# Nanobody design against a VRR-NUC domain-containing protein

The target was a VRR-NUC domain-containing protein from metagenomes.

Target sequence: MKRKDRFKIRITENNVKRLVKDYLDIKGYFHFPITQGLGAYKGIPDRIAVKNGKTIYIEVKKPGGKQSEHQIKFQVDLERAGGEYILITCFEDLINKII

Starting nanobody, numbered sequentially along the chain: QVQLQESGGGLVQPGGSLRLSCAASGSVSNIDFMGWYRQVPGKERELVATILKNGNTYFADSARGRFTISRGNAKNTVYLQMNNLKPEDTAVYYCWSESKGYGYIKTWGQGTQVTVSS

Modelled complex:
């Protein structure tokens, strides 16, 4: 039986990743993606950004997207150590959370 | 230091189109983002579309596929082309910008009414 939902064109995670890159470039951050390889720490976020001596760890999800269990644990561990972790799902997250 | 002037709102039938314009003046070289929010009475303003300094665009889900955002030749004017309008698009549409300065400065236009009704 067909679902009744009327589908709309949806924002993808890659759309948000591109937006994050453009935003950080415009705001003058030094930033780079984290590329996972063998032995990578579980839950590592997508990108590191640095400006004015502050380092932030950026996890990207599409709107409505959720962190995995590993990502949540990473965030908890990082924040307990004094690090700054930011979840970005949309443009408004960027302008409100990354100055 | 940045002033925004909107135009192009009005009354249109469902399925119709409107093109909103926003002209920026003043310290326009400092603008990083321009775009459109809309507000239905009793609700918070919601993002519709943004165009970044580099020309890339971003749309809310409600606008994707029906609306486009573009920049004029001088790059100080931004257009929102709204196609296949629906009654739920009825709102006051605000031009918005964020610019560099002392801190980051958000500027809003005065708003333009869009009414979609038969």
């Amino acid at each position: 039986m067909k679902r009744k939902d009327r589908f709309k064109i949806r924002i993808t995670e890659n759309n948000v990743k591109r937006l994050v890159k453009d935003y950080l470039d415009i705001k003058g951050y030094f930033h780079f993606p984290i590329t996972q390889g063998l032995g990578a720490y579980k839950g590592i976020p997508d990108r590191i950004a640095v400006k004015n001596g502050k380092t932030i760890y950026i996890e990207v999800k599409k709107p409505g997207g959720k962190q995995s269990e590993h990502q949540i644990k990473f965030q908890v561990d990082l924040e307990r150590a004094g690090g700054e972790y930011i979840l970005i799902t949309c443009f408004e997250d960027l302008i409100n959370k990354i100055i | 230091q940045v002033q925004l002037q909107e135009s192009g709102g009005g009354l249109v039938q469902p399925g119709g189109s409107l093109r909103l314009s926003c002209a920026a003046s003043g310290s326009v070289s400092n603008i990083d983002f321009m775009g459109w929010y809309r507000q239905v009475p009793g609700k918070e303003r919601e993002l519709v579309a943004t165009i970044l300094k580099n020309g890339n665009t971003y749309f809310a889900d409600s606008a994707r596929g029906r609306f486009t955002i573009s920049r004029g030749n001088a790059k100080n004017t931004v257009y929102l082309q709204m196609n296949n309008l629906k009654p739920e698009d009825t709102a006051v549409y605000y031009c918005w910008s964020e610019s560099k300065g002392y801190g980051y400065i958000k500027t809003w236009g005065q708003g333009t009414q869009v009414t979609v009704s038969s």

All structures and binding changes described here were computed predictions, not measurements.

## CDR2 and the surface around target Asp22

The first mutant, p.Leu52Phe, ranked about level with the starting nanobody, which remained the working design. In CDR2, binder Leu52 had rested against target Asp22 and Ile26, and the larger ring also reached target Leu19 and Phe91. Binder Arg64 gained a hydrogen bond to target Asn15, but binder Asn54 lost its bond to target Asp22, so gains and losses may have cancelled.

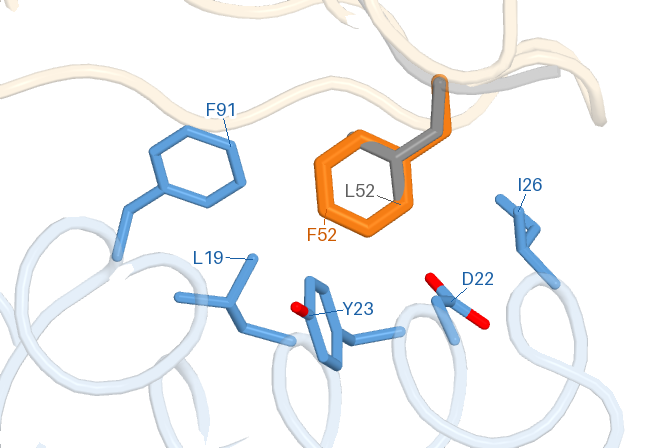
The p.Leu52Phe substitution, with the old side chain gray, the new one orange, and target Leu19, Asp22, Ile26 and Phe91 blue. Dashes in these pictures mark polar contacts in a single prediction; only those that persist from model to model count as bonds in the text.

With p.Asn54Asp/p.Tyr58Arg/p.Phe59Ala, the modelled interaction became far weaker. No reliable complex was predicted. An aspartate in place of binder Asn54 might have repelled its former partner, target Asp22, and arginine was probably a poor replacement for the ring covering target Leu19.

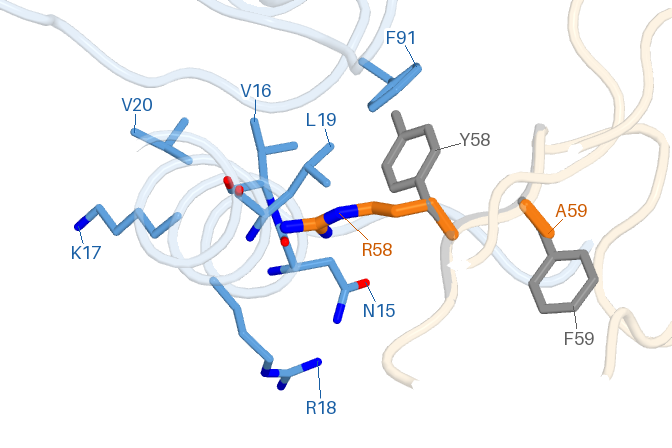
The p.Tyr58Arg/p.Phe59Ala substitutions laid onto the earlier pose, near target Asn15, Arg18 and Leu19.

Mutant p.Phe33Leu/p.Leu52Gly/p.Asn54Ser/p.Asn56Asp ranked far lower. It could not be placed with confidence. It shrank both hydrophobic side chains at binder positions 33 and 52 and replaced both asparagines bonded to target Asp22, so no single cause could be identified.

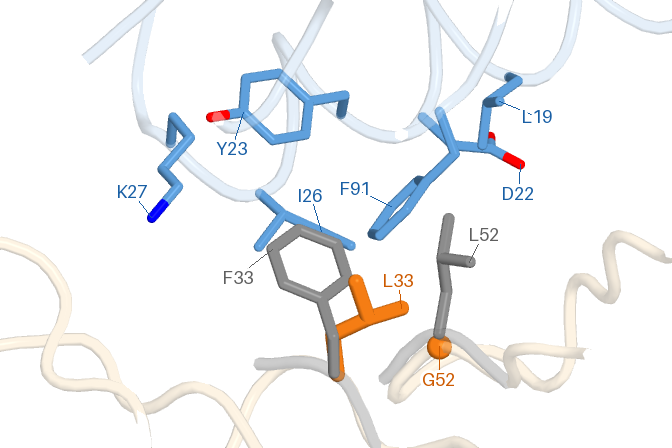
The p.Phe33Leu/p.Leu52Gly substitutions on the earlier pose, with target Tyr23, Ile26 and Phe91.

## The loops around target Ile26, Lys27 and Ile95

Mutant p.Asp32Leu/p.Phe33Ile/p.Tyr104Gln/p.Lys106Arg ranked higher and became the working design. The pose shifted, and binder Arg106 lay against target Ile95 and hydrogen-bonded to its backbone, where lysine had only grazed it. In CDR1, Leu32 offered target Ile26 a nonpolar neighbor in place of a charge. Binder Ile33, however, kept only target Tyr23, and binder Gln104 made no lasting contact, so the overall gain may have concealed costs.

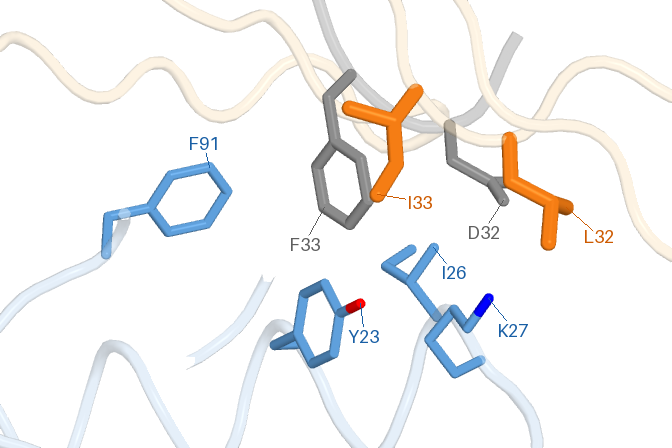
The p.Asp32Leu/p.Phe33Ile substitutions beside target Tyr23, Ile26, Lys27 and Phe91.

Combining p.Thr50Ile/p.Leu52Phe/p.Glu98Arg/p.Gly103Ser greatly weakened the modelled interaction. Without a dependable structure the cause was uncertain, but binder Glu98 had formed a salt bridge with target Lys27, and reversing its charge could have turned attraction into repulsion.

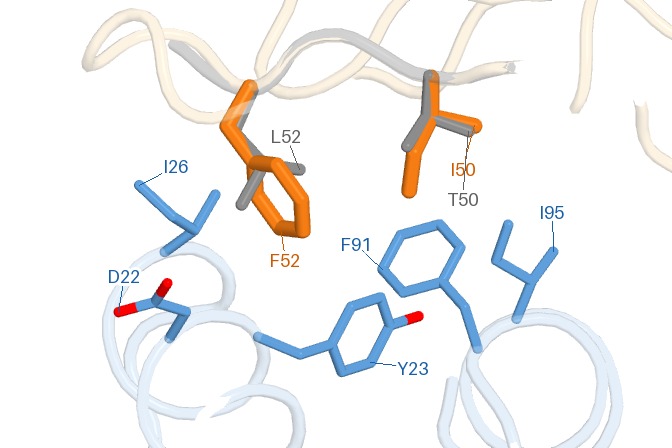
The p.Thr50Ile/p.Leu52Phe substitutions on the earlier pose, near target Asp22, Ile26 and Phe91.

The single substitution p.Lys53Gly ranked lower. Both lysine and glycine merely brushed target Ile26, so the contacts did not explain the drop.

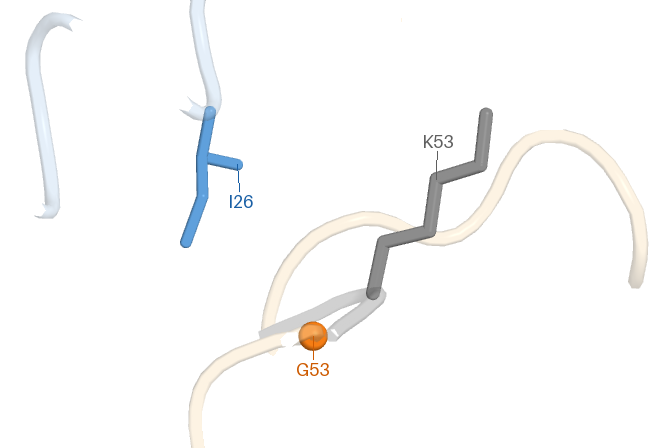
The p.Lys53Gly substitution next to target Ile26.

For p.Ile33Phe/p.Asn54Arg/p.Ile105Thr/p.Arg106His, the ranking fell steeply. No trustworthy pose emerged. The replaced residues had touched target Tyr23, Ile26 and Ile95, so several parts of the interface may have been disturbed at once.

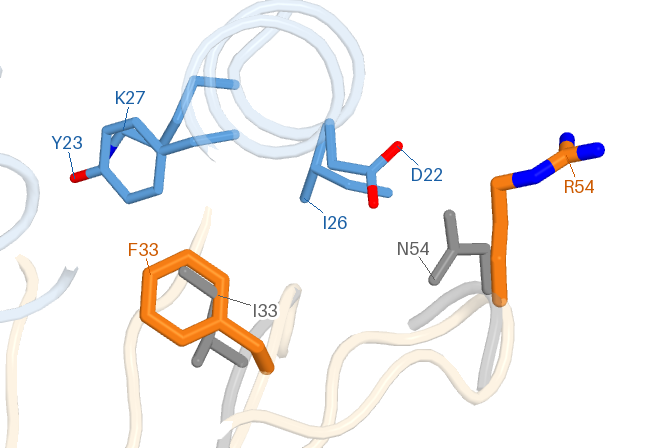
The p.Ile33Phe/p.Asn54Arg substitutions on the earlier pose, with target Asp22, Tyr23 and Ile26.

Mutant p.Ile33Val/p.Asn54Arg/p.Asn56Gly gave a weaker modelled interaction. In a shifted pose, binder Arg54 formed a salt bridge with target Asp25, and binder Val33 reached target Phe91. Glycine, however, lost the hydrogen bond from binder Asn56 to target Asp22, which may have outweighed those additions.

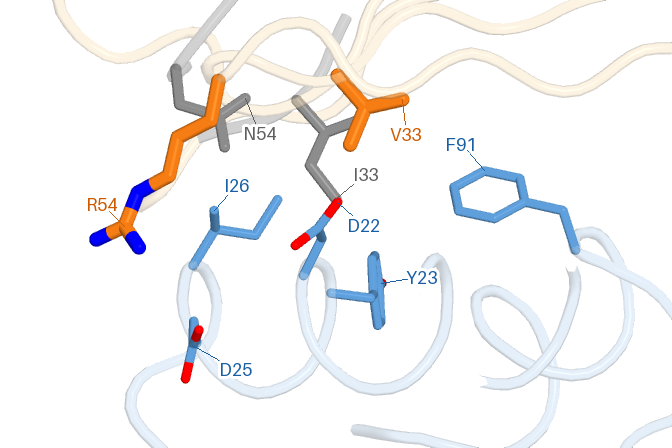
The p.Ile33Val/p.Asn54Arg substitutions among target Tyr23, Asp25, Ile26 and Phe91.

Next, p.Asn54His/p.Gln104Tyr/p.Arg106Lys ranked lower. Its placement was too uncertain for new contacts to be assigned. Giving up the arginine that bonded to the backbone of target Ile95 was one possible cost.

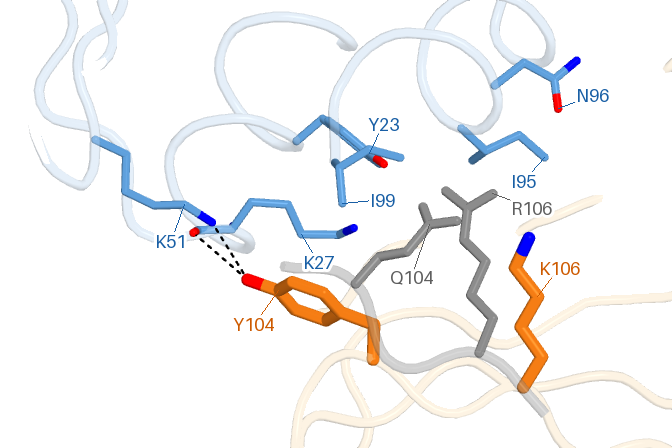
The p.Gln104Tyr/p.Arg106Lys substitutions with target Lys27, Ile95 and Ile99.

## Binder positions 58 and 104

With p.Tyr58Gly alone, the modelled interaction was far weaker. Binder Tyr58 had covered target Leu19 and Phe91, and without it no convincing complex was found. Its ring probably anchored CDR2 on this hydrophobic patch, although glycine may also have loosened the backbone.

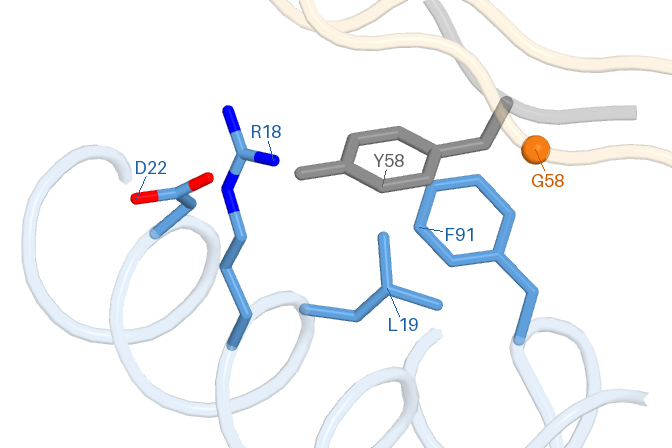
The p.Tyr58Gly substitution near target Arg18, Leu19, Asp22 and Phe91.

The reversion p.Gln104Tyr ranked higher and was carried forward. Where glutamine had found no steady partner, the ring lay against target Lys27 and Ile99, plausibly shielding their aliphatic carbons. Binder Tyr37 also gained a hydrogen bond to target Glu92. This suggested that the earlier mutant containing this reversion had suffered from its other substitutions.

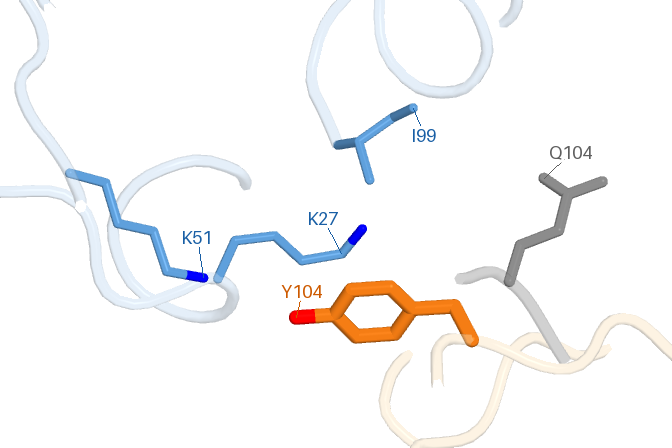
The p.Gln104Tyr substitution by target Lys27, Lys51 and Ile99, with the old binder laid onto the new pose.

## Along the target helix from Leu19 to Lys27

Mutant p.Leu32Arg/p.Ile33Thr/p.Leu52Phe/p.Thr57Ile ranked far below the working design. Its pose was unresolved. Arginine at binder position 32 might have been repelled by target Lys27, while threonine offered less hydrophobic surface to target Tyr23, Ile26 and Phe91.

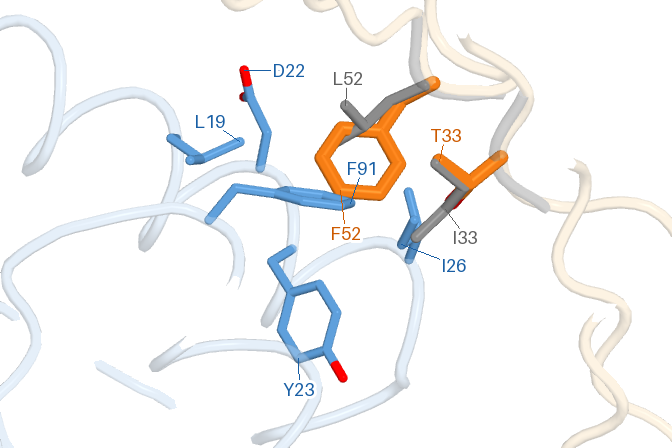
The p.Ile33Thr/p.Leu52Phe substitutions on the earlier pose, beside target Tyr23, Ile26 and Phe91.

After p.Asn56His/p.Glu98Asp/p.Arg106His, the modelled interaction was essentially unchanged, and the mutant was not kept. Binder His56 preserved the hydrogen bond to target Asp22, and binder Asp98 the salt bridge to target Lys27. Binder His106 still touched target Ile95 but lost the backbone bond, suggesting that this bond was dispensable here.

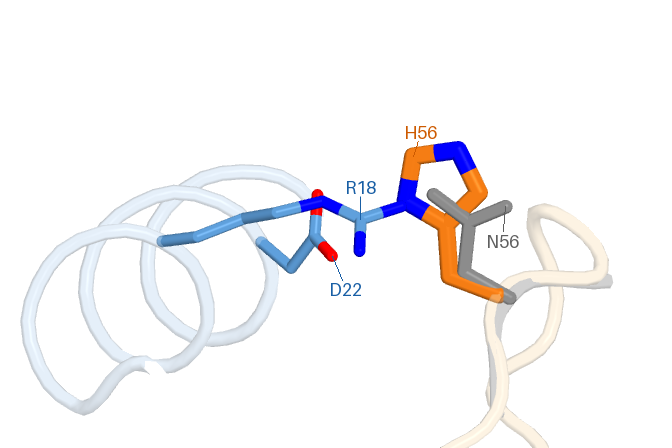
The p.Asn56His substitution by target Arg18 and Asp22, with the old binder laid onto the new pose.

Tried alone again, p.Leu52Phe ranked higher and entered the working design. The ring retained leucine's contacts with target Asp22 and Ile26 and added target Leu19 and Tyr23, while binder Ile33 lost touch with target Ile26 and Phe91. The same substitution had been neutral at the start. Perhaps the smaller residue now at binder position 33 left more room, and binder Asn54 no longer had a hydrogen bond to lose.

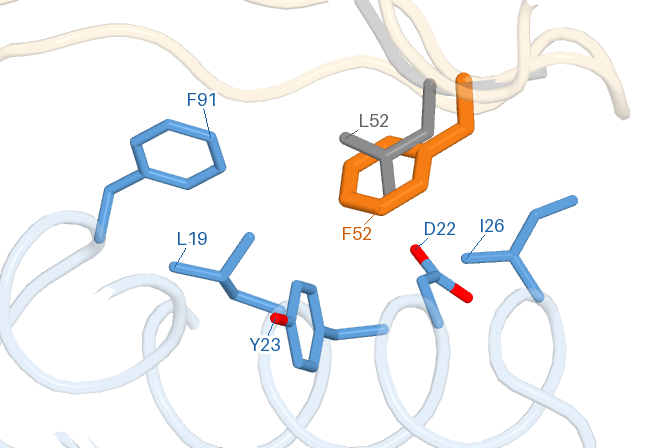
The p.Leu52Phe substitution among target Leu19, Asp22, Tyr23, Ile26 and Phe91.

Mutant p.Phe52Ser/p.Thr57Ser/p.Arg106Asp made the modelled interaction much weaker. The nanobody adopted a different pose, with its Ser52 against target Asn96 and its Asp106 only skimming target Lys66. Losing both the ring and the arginine's hold on target Ile95 may have left the original orientation unsupported.

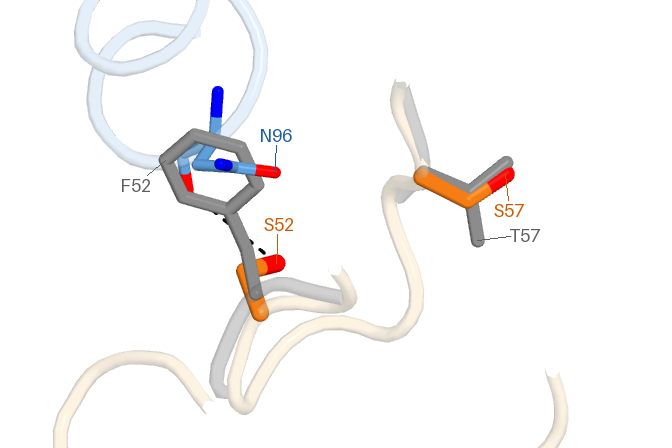
The p.Phe52Ser/p.Thr57Ser substitutions near target Asn96, with the old binder laid onto the new pose.

Mutant p.Ile33Tyr/p.Phe52Ser/p.Tyr102Arg strengthened the modelled interaction and became the working design. Binder Tyr33 spanned target Tyr23, Ile26 and Phe91, where isoleucine had reached only the first. Binder Ser52 and Asn54 both hydrogen-bonded to target Asp22, while binder position 102 had no stable contact before or after. Position 33 appeared to take over the hydrophobic role, freeing position 52 for a polar one, though no substitution was isolated.

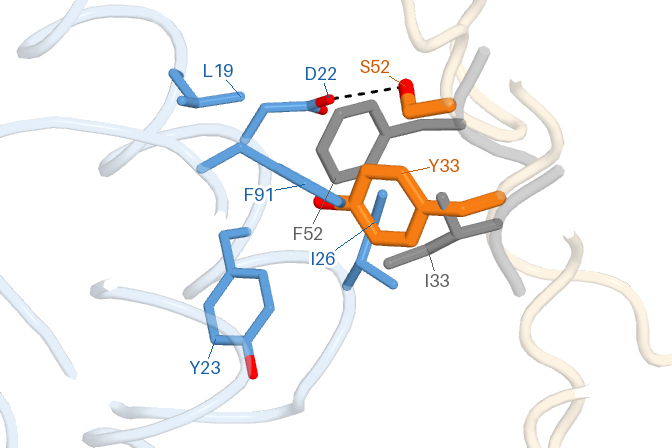
The p.Ile33Tyr/p.Phe52Ser substitutions with target Asp22, Tyr23, Ile26 and Phe91.

With p.Tyr33Leu, the design ranked far lower. Leucine still met target Tyr23 and Phe91 but missed target Ile26, which also lost contact with binder Leu32 and Asn54. Binder Tyr58 no longer touched target Phe91. An aliphatic residue had served at binder position 33 when position 52 was bulky, but alongside serine the broad ring seemed necessary.

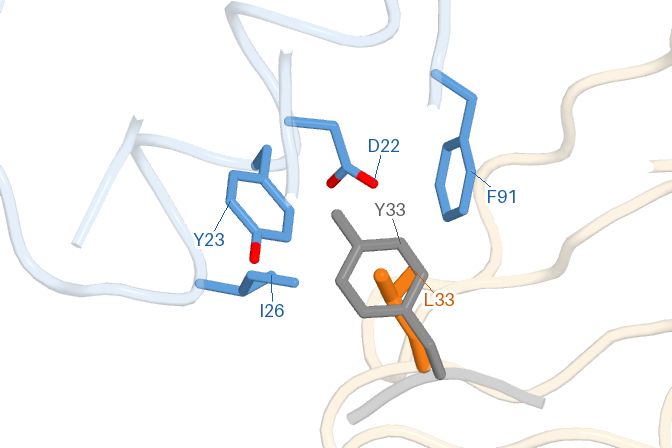
The p.Tyr33Leu substitution beside target Asp22, Tyr23, Ile26 and Phe91.

## The whole interface

The best design carried p.Asp32Leu/p.Phe33Tyr/p.Leu52Ser/p.Tyr102Arg/p.Lys106Arg relative to the start. It ranked far higher than the starting nanobody, and its interface was predicted with confidence.

Final sequence: QVQLQESGGGLVQPGGSLRLSCAASGSVSNILYMGWYRQVPGKERELVATISKNGNTYFADSARGRFTISRGNAKNTVYLQMNNLKPEDTAVYYCWSESKGRGYIRTWGQGTQVTVSS

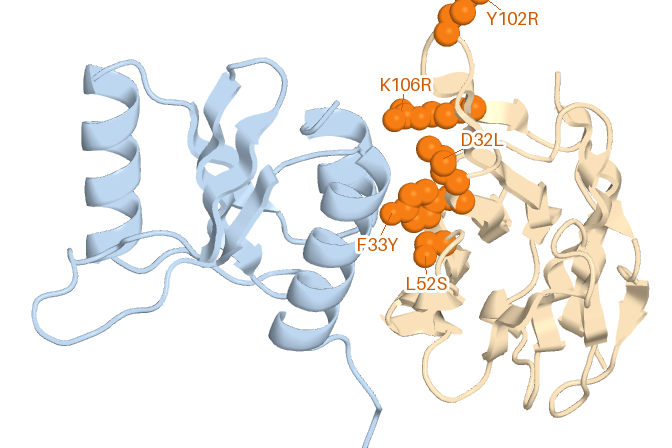
The final complex, with the target pale blue, the binder pale orange and side chains differing from the start as orange spheres.

The predictions favored aromatic cover for the target's hydrophobic surface: binder Tyr33 over target Tyr23, Ile26 and Phe91, and binder Tyr58 over target Ile11, Leu19 and Phe91. Binder positions 33 and 52 appeared coupled, with a ring useful at either but no evident gain from rings at both. Around target Asp22, the best design placed neutral hydrogen-bond donors at binder positions 52, 54 and 56.

In CDR3, the predictions favored an acid at position 98 and tyrosine at 104, both facing target Lys27. Binder Arg106 lay against target Ile95 despite the nearby positive charge of that lysine, and histidine was tolerated there in one combination. Framework residues Asp61 and Arg64 held the target loop around Ile11.

The clearest things to avoid in the models were glycine at binder position 53 or 58, and leucine at 33 when 52 was small. An acid facing target Asp22 and arginine at binder position 32 or 98 also looked unfavorable, though these appeared only alongside other substitutions.